An aspartate sits in a strand of the target, offering a negative charge with open backbone on either side. The target is a regulator of ribonuclease activity B domain-containing protein from Burkholderiales, possibly just one domain of it, and its partner here is a 66-residue minibinder. Every structure and every effect on binding below comes from computation, not experiment.

Target sequence: MTVQAQSPVPREQLEQMFANITKQTKWDMSRPMLWGYFFTNKSRPPLEAAAKELSAQGYKVVNIYLSDKDKPNAPDLWWLHVERVEAHSVESLHSRNTELAAFAKRSRLGAYDGMDVGPVAAVNK

Starting binder: VSRTYRERFAFRRVPEEEVEEILRALRAGEPYEVRRDPGARRFRVVSIFRDEDGNPWLLAEEVRPQ

The predicted pose of the binder on its target:
């Protein structure tokens, strides 16, 4: 029996984020927003492979980059940042987080390490 | 450039060793600088929580320079 990966972010925390957005911004979360998704790994090549797979699924690859080190001898930590213009509810975001956590495990990445959201590319006017 | 951060809300996993500093920033209402982000972005922490494996996470909004 295959055990499915669990979402790293509890539903209650997603609800808190949506409530804060409603209280603190004029964003309309029912519209498409720019969602970012982040993965980490100890080395770059698995993130490059993951980036190709996610790109084929319609994600835009923003960057693959090395994290700064607090100490000179700290282990390397690489990041993959992808993004997608889409709308989410709490439920669909919870499902997406579950899917991406499973993808990270299947791809042998160190972790699925977060997401963010903001307005679609509406730049300074 | 590849990264275009505007005012955003974020969930980020953080190292265990940063948890006490994040809690101090949260209690003080001060921004927290995420050290593992190459942009040295600053966040106003909304909450901190742990996933089922015990890894610490934060919910935060990105603070932009004016």
């Amino acid at each position: 029996m295959t055990v499915q990966a669990q979402s790293p972010v509890p539903r209650e925390q997603l609800e808190q984020m949506f409530a804060n957005i409603t209280k603190q911004t004029k964003w309309d979360m029912s519209r498409p927003m720019l969602w970012g998704y982040f993965f980490t790994n100890k080395s770059r090549p698995p993130l490059e492979a993951a980036a190709k797979e996610l790109s084929a699924q319609g994600y835009k690859v923003v960057n693959i980059y090395l994290s700064d080190k607090d100490k000179p001898n700290a282990p390397d930590l690489w990041w993959l940042h992808v993004e997608r213009v889409e709308a989410h509810s709490v439920e669909s975001l919870h499902s997406r987080n579950t899917e991406l956590a499973a993808f990270a495990k299947r791809s042998r990445l160190g972790a699925y390490d977060g997401m963010d959201v903001g307005p679609v590319a509406a730049v300074n006017k | 450039v590849s990264r275009t951060y505007r005012e955003r809300f974020a969930f980020r996993r953080v190292p265990e060793e940063e948890v006490e500093e994040i809690l101090r920033a949260l209690r003080a209402g001060e921004p927290y600088e995420v050290r593992r982000d190459p942009g040295a972005r600053r966040f106003r922490v909304v909450s901190i929580f742990r996933d089922e494996d015990g890894n610490p996470w934060l919910l935060a909004e990105e603070v932009r320079p004016q």

That aspartate is the target's Asp116. The binder's first strand runs alongside it, with Phe9, Phe11 and Arg13 pairing backbones with the target's Val117, Met115 and Asp113. The binder's sheet also covers the target helix bearing Met17, and a binder loop reaches toward the target's Tyr65. Each candidate changes the incumbent, the best binder so far.

Is predicted binding preserved with Asp37Glu? Preserved and improved. In the binder's loop, Asp37 only grazes the target's Tyr65 and Ser67, whereas glutamate, one carbon longer, rests against Tyr65. The extra reach probably helps, despite bringing like charge near the target's Asp68. Elsewhere, binder Arg12 trades its salt bridge to the target's Asp116 for contact with Trp79 and the Asp113 backbone. This candidate becomes the incumbent.

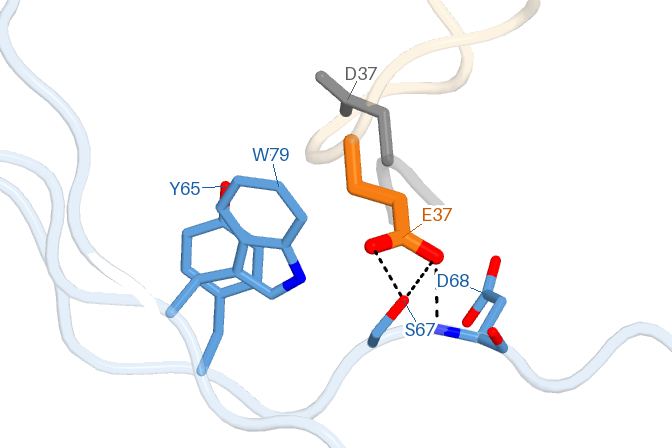
Asp37Glu, with the old side chain gray, the new one orange, and the target's Tyr65, Ser67, Asp68 and Trp79 blue. The close-ups each come from a single predicted structure, whose polar contacts are dashed; some don't hold up in repeat predictions, and the text doesn't count them.

Is Glu37Leu + Phe49Ala + Glu52Asp a predicted improvement or a regression? A regression. Leu37 leaves the target's Tyr65 for Trp79. On the binder's third strand, Phe49 covers the target's Val9, Pro10 and Gln13, but alanine reaches only Gln13. Position 52 stays marginal. Either loss of contact could explain the result, and the incumbent stays.

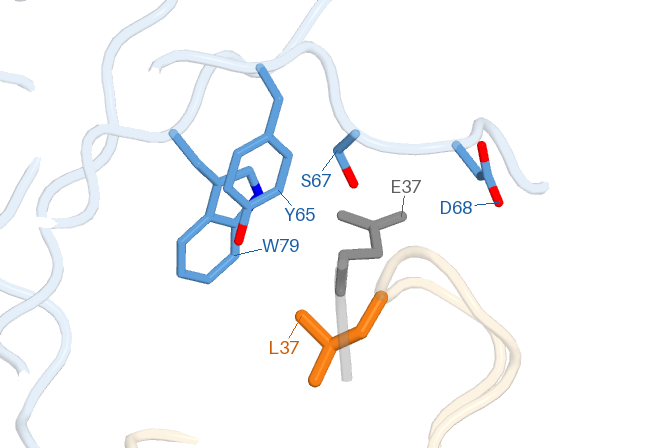
Glu37Leu beside the target's Tyr65, Ser67, Asp68 and Trp79.

Does Arg8Thr + Phe9Tyr + Arg41His hold the target as well as the incumbent in the model? No, it holds less well. Binder Arg8 forms a salt bridge with the target's Asp116 and a hydrogen bond to the Leu34 backbone; short, neutral threonine makes neither. Tyr9 keeps most of the phenylalanine's contacts and adds a hydrogen bond to the target's Gln24, while position 41 makes no lasting contact either way. Losing Arg8 is the likeliest cause, though it is not tested alone.

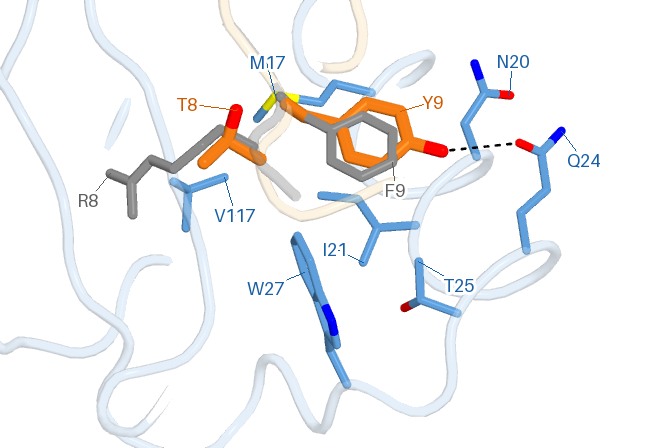
Phe9Tyr and Arg8Thr with the target's Met17, Asn20, Ile21, Gln24, Trp27 and Val117.

Would you expect Ala10Met + Arg12Gln + Glu52Gln to make a better binder? It is predicted to be on par, so the incumbent remains. Met10 lies against the target's Asp116 as alanine does. Gln12 gives up the arginine's bonds to the target's Asp113 and its contact with Phe38, Trp79 and Gly114. Either those are dispensable, or gains such as Gln52 meeting the target's Gln6 compensate.

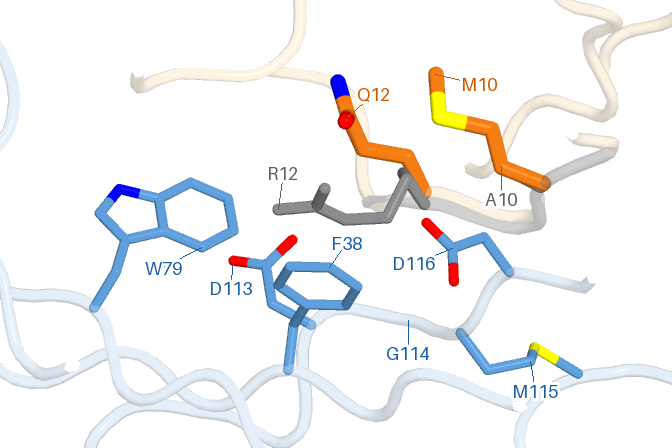
Arg12Gln and Ala10Met near the target's Phe38, Trp79, Asp113 and Asp116.

Could Phe9Leu + Arg12Gln + Glu61Lys cost the binder some grip? Yes, the predicted grip loosens. Phe9 nestles among the target's Met17, Asn20, Ile21, Thr25 and Trp27; of these, the smaller leucine keeps only Met17 and Ile21. Lys61, on the binder's fourth strand, loses the glutamate's hydrogen bonds to the target's Asn20 and Gln24. Since Arg12Gln was tolerated in other company, suspicion falls on positions 9 and 61.

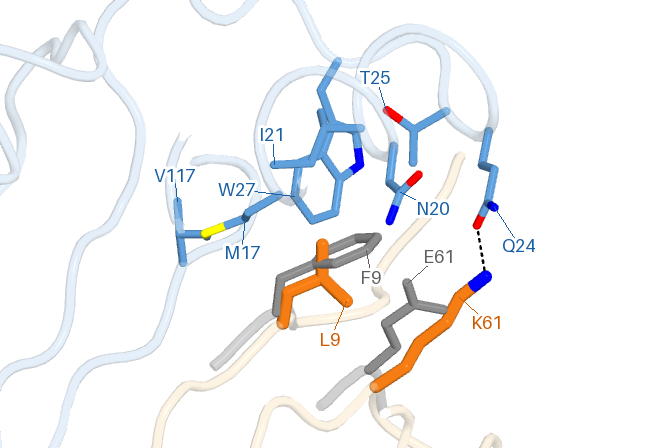
Phe9Leu and Glu61Lys with the target's Met17, Asn20, Ile21, Gln24, Thr25 and Trp27.

Tighter or looser predicted binding after Val46Tyr? Much looser. Val46, on the binder's third strand, merely brushes the target's Asn20. Tyrosine reaches the target's Gln24 and hydrogen-bonds to it, but binder Glu61 loses its own bond there, and binder Phe9 loses contact with Met17. The bulky ring seems to disturb its neighbours, at a cost its new bond cannot repay.

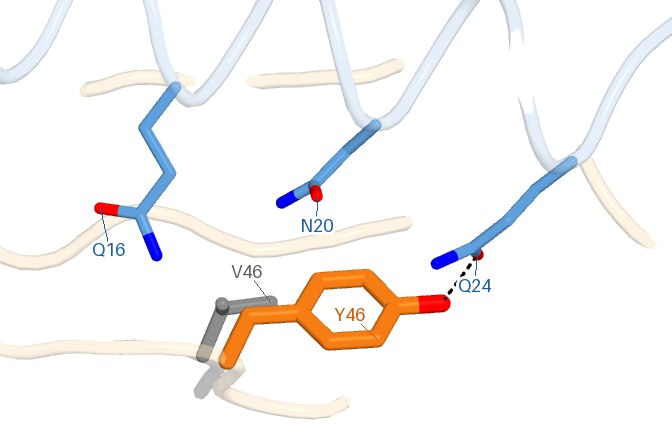
Val46Tyr facing the target's Gln16, Asn20 and Gln24.

Does modelled binding survive Glu37Leu on its own? It is reduced. Leucine again swaps the target's Tyr65 for Trp79, and binder Arg12 loses its contact with Trp79 and the Asp113 backbone. Removing the like charge near the target's Asp68 is evidently not enough, perhaps because the branched side chain competes for space at Trp79. This change alone could account for the earlier regression that included it.

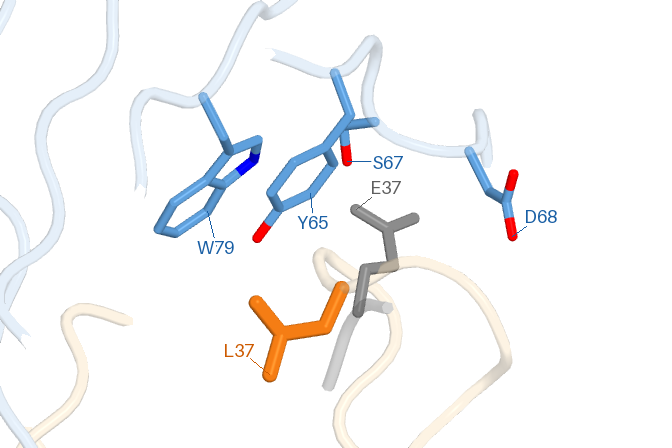
Glu37Leu among the target's Tyr65, Ser67, Asp68 and Trp79.

Is Phe9Leu + Glu37Phe + Glu52Gln a step forward or back for predicted binding? A long step back. Leu9 loses the target's Asn20 and Thr25, and Phe37, like leucine before it, abandons Tyr65 for Trp79. Binder Arg12 also loses its bonds to the target's Asp113. Gln52 hardly engages, so the two hydrophobic replacements are the more plausible causes.

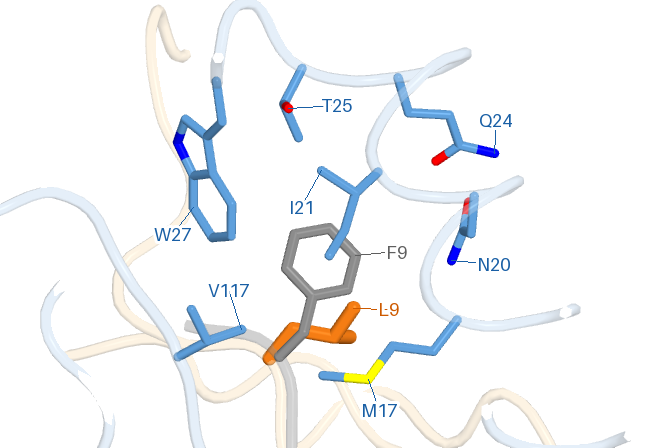
Phe9Leu with the target's Met17, Asn20, Ile21, Thr25 and Trp27.

Does Phe11Ile + Val34Tyr + Glu52Pro hold on as well as the incumbent? Yes, and the prediction is even better. Ile11 lets go of the target's Gln13 and Leu14 but keeps Val9, Met17 and the backbone pairing with Met115; its branched shape generally suits strands. Tyr34, on the binder's second strand, gains a hydrogen bond to the target's Asp113, which binder Arg36 now engages through a salt bridge. Pro52 settles against the target's Gln6. The credit cannot be divided, and all three changes enter the new incumbent.

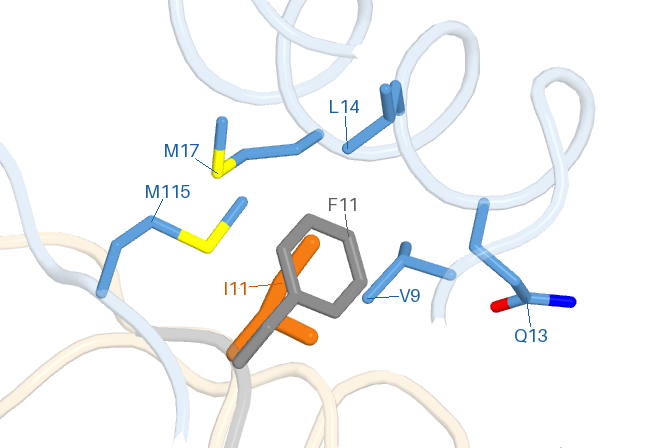
Phe11Ile with the target's Val9, Gln13, Leu14, Met17 and Met115.

Is Glu7Ser + Phe49Leu + Leu59Met the better binder of the pair it forms with the incumbent? No, it is predicted to be poorer. Position 7 stays peripheral, and Met59 adds contact with the target's Gln13. But Leu49 loses the target's Val9 and Pro10, and binder Ser47 loses its hydrogen bonds to Gln13 and Gln16. A smaller residue at 49 and a longer one at 59 may both unsettle the fit against the helix.

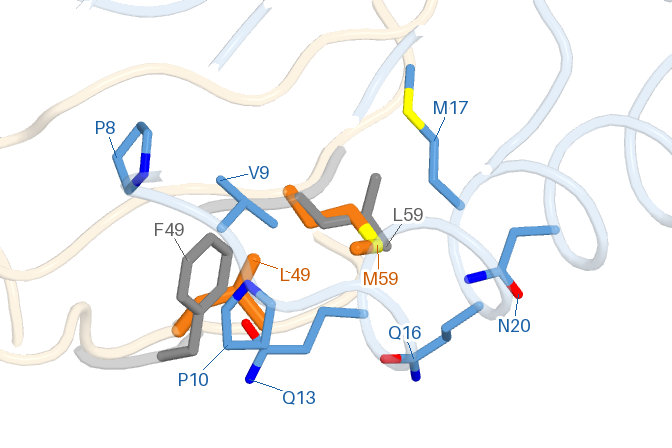
Leu59Met and Phe49Leu near the target's Val9, Pro10, Gln13, Gln16 and Met17.

Might Phe9Leu + Ser47Lys + Phe49Ala weaken the grip? Yes, the computed grip loosens greatly. Leu9 keeps its backbone pairing and the target's Trp27 but loses Met17, Asn20 and Ile21. Lys47 forfeits the serine's hydrogen bonds to the target's Gln13 and Gln16, and Ala49 scarcely reaches the target. Together they strip contacts all along the helix, which probably explains the size of the drop.

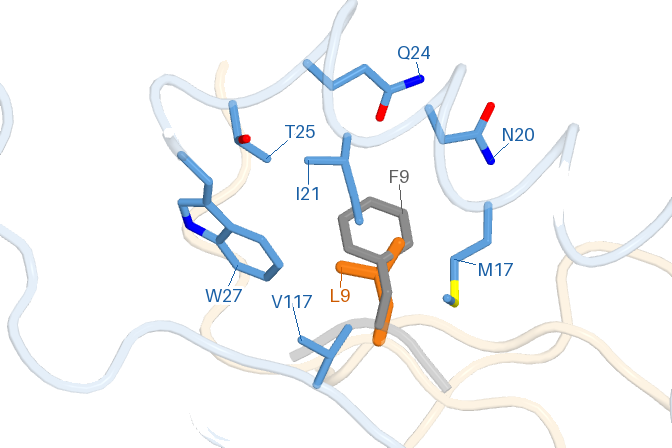
Phe9Leu beside the target's Met17, Asn20, Ile21, Trp27 and Val117.

Is binding expected to be tighter or looser after Ile11Pro? Far looser, with no reliable placement of the binder on the target. Ile11 pairs backbones with the target's Met115, and proline lacks the amide hydrogen needed for full pairing. It probably breaks the junction between the two strands.

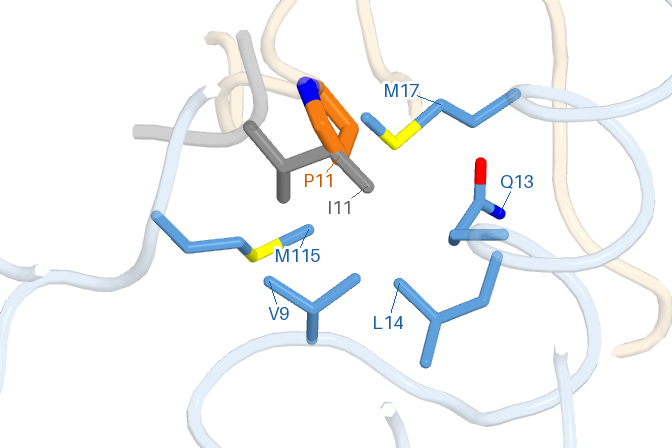
Ile11Pro with the target's Val9, Met17 and Met115.

Is predicted binding maintained with Glu7Gln + Ala10Pro + Glu37Ala? Yes, essentially, and the incumbent stays. Gln7 remains at the fringe, and Pro10 eases away from the target's Asp116. Proline is probably tolerated here because position 10, unlike 11, makes no backbone bond to the target. Ala37 loses the hydrogen bond that Glu37 now makes to the target's Tyr65 but still touches Trp79, so glutamate is not indispensable in this combination.

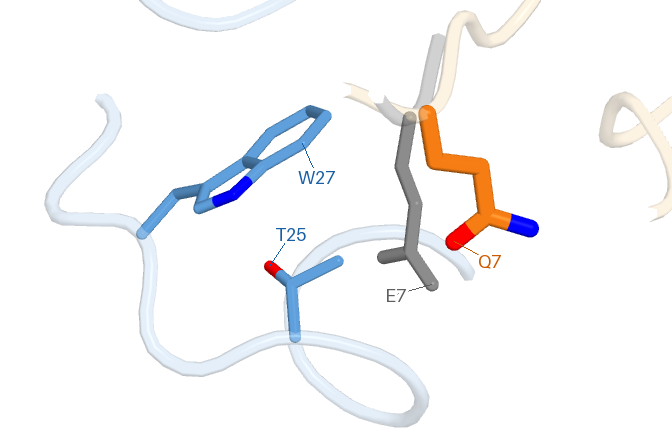
Glu7Gln near the target's Thr25 and Trp27.

Does Glu7Ile count as an improvement or a regression? Neither; it is computed to perform on par and is not kept. Both side chains only skim the target's Trp27 and the stretch from Val117 to Pro119. This binder loop position seems too loosely engaged for its chemistry to matter much.

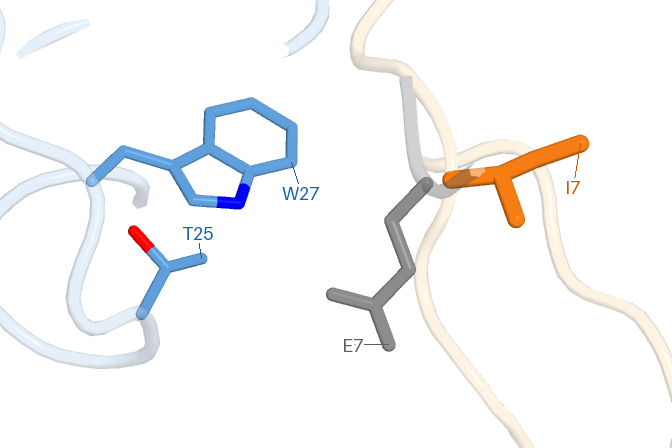
Glu7Ile beside the target's Thr25 and Trp27.

Does Arg8Met + Arg12His + Phe49Val hold on as well as before? No, its predicted hold is weaker. Met8 touches the target's Asp116 but loses the salt bridge and the bond to Leu34. His12 keeps the target's Phe38 and the Asp113 backbone, but not the salt bridge, and binder Tyr34 and Arg36 lose their bonds to Asp113 too. Val49 loses the target's Val9. Removing positive charge opposite an acidic strand is a plausible cause, though not an isolated one.

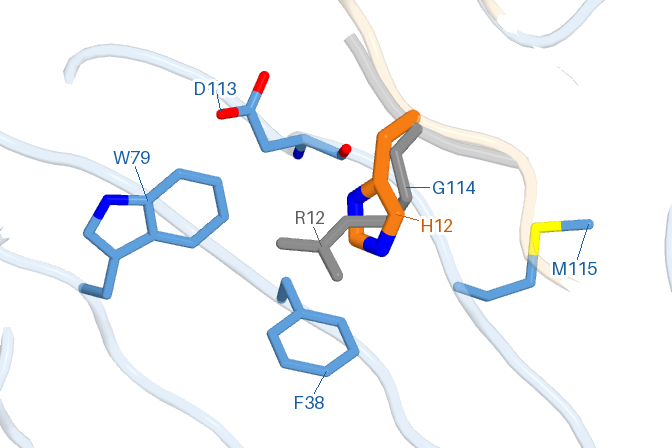
Arg12His with the target's Phe38, Trp79, Asp113 and Gly114.

Would Arg6Pro give a better binder? No, the two are on par in the model, and Arg6 stays. Proline gives up the arginine's hydrogen bond to the backbone of the target's Pro119 and makes no lasting contact of its own. A bond at the rim, probably exposed to water, appears to be worth little.

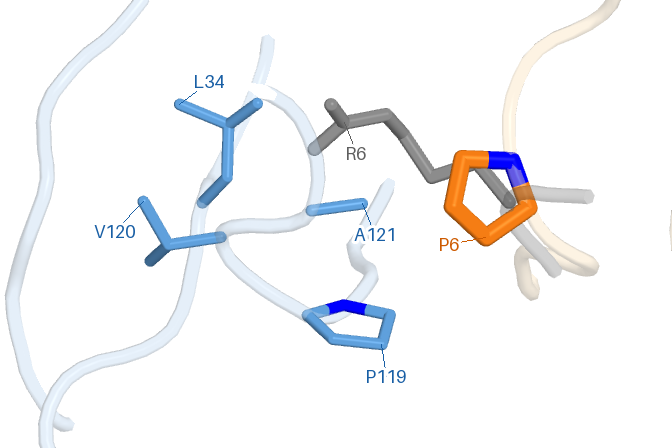
Arg6Pro near the target's Leu34, Pro119, Val120 and Ala121.

Could Ala10Asn + Arg13Lys + Pro52Gln give away some grip? Yes, the modelled grip slackens, and the binder sits differently on the target. Asn10 loses the target's Asp116, Lys13 leaves the backbone pairing with Asp113 for contact with Asp70, and Gln52 moves from Gln6 to Pro8. These contacts describe the shift without revealing which change causes it.

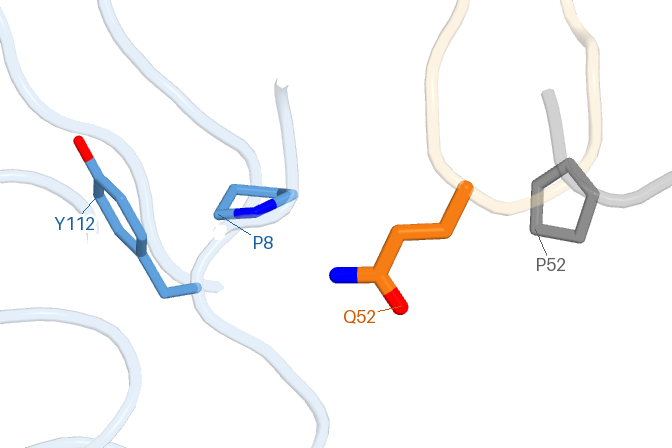
Pro52Gln near the target's Pro8 and Tyr112, with the old binder laid onto the new pose.

Tighter or looser in the prediction after Arg8Asn + Ile11Pro + Leu59Tyr? Far looser, and no trustworthy arrangement of the complex emerges. The changes replace the binder residues that meet the target's Asp116, Met115 and Gln16, respectively. Ile11Pro already has this effect alone, so little can be learned about the other two.

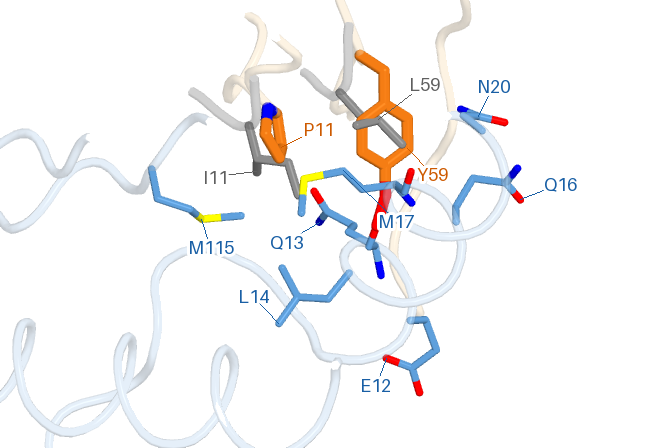
Ile11Pro and Leu59Tyr with the target's Gln13, Gln16, Met17 and Met115.

Is computed binding preserved with Pro38Leu? Preserved and improved. Leucine lies against the target's Tyr65 and Ser67 just as proline does, but its binder neighbours Glu37 and Gly39 gain backbone hydrogen bonds to the target's Asp68. Removing proline's constraint probably lets the loop fit more closely, outweighing lost bonds from binder Tyr34 to Asp113 and from Arg36 to Ser67. The change is kept.

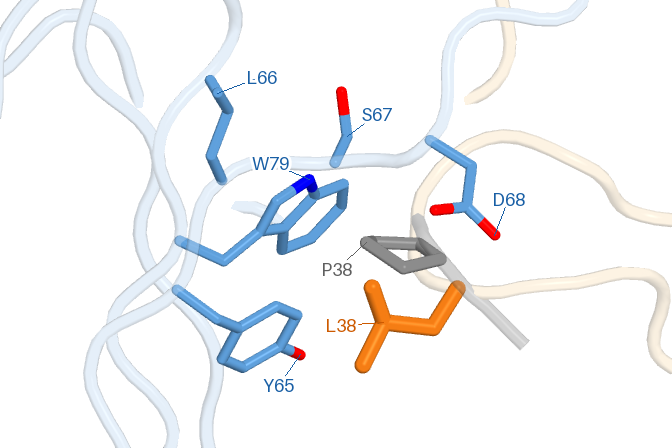
Pro38Leu with the target's Tyr65, Leu66, Ser67, Asp68 and Trp79.

This candidate is the best overall. It carries Phe11Ile + Val34Tyr + Asp37Glu + Pro38Leu + Glu52Pro, is predicted to bind far better than the starting binder, and has a confidently modelled interface.

Final binder: VSRTYRERFAIRRVPEEEVEEILRALRAGEPYEYRRELGARRFRVVSIFRDPDGNPWLLAEEVRPQ

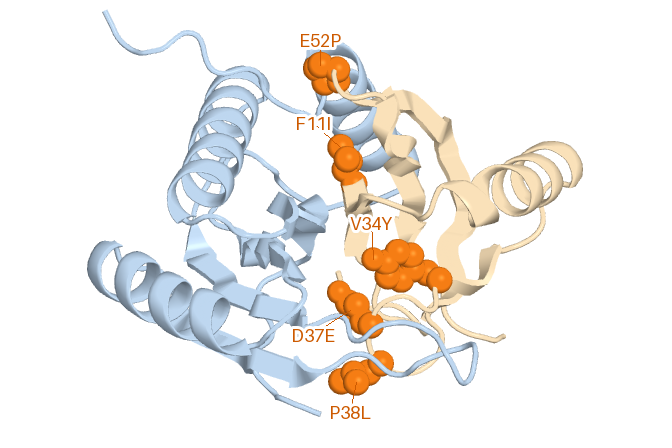
The final complex, with the target pale blue, the binder pale orange, and side chains that differ from the start as orange spheres.

The predictions favor a binder whose positions 9, 11 and 13 pair backbones with the target's Val117, Met115 and Asp113, with a hydrophobic residue such as isoleucine at 11. They favor keeping Arg8 opposite the target's Asp116, Phe9 against Met17, Ile21 and Trp27, Ser47 by Gln13 and Gln16, and Phe49 over Val9 and Pro10, although these four were only ever replaced alongside other changes. In the loop facing the target's Tyr65 and Asp68, they prefer glutamate to aspartate or leucine at 37, and leucine to proline at 38. Binder positions 6 and 7 look forgiving, as do 10 and 12 in some combinations. The predictions argue against proline at 11, tyrosine at 46, bulky hydrophobic residues at 37, and shrinking the aromatic side chains that cover the target's helix.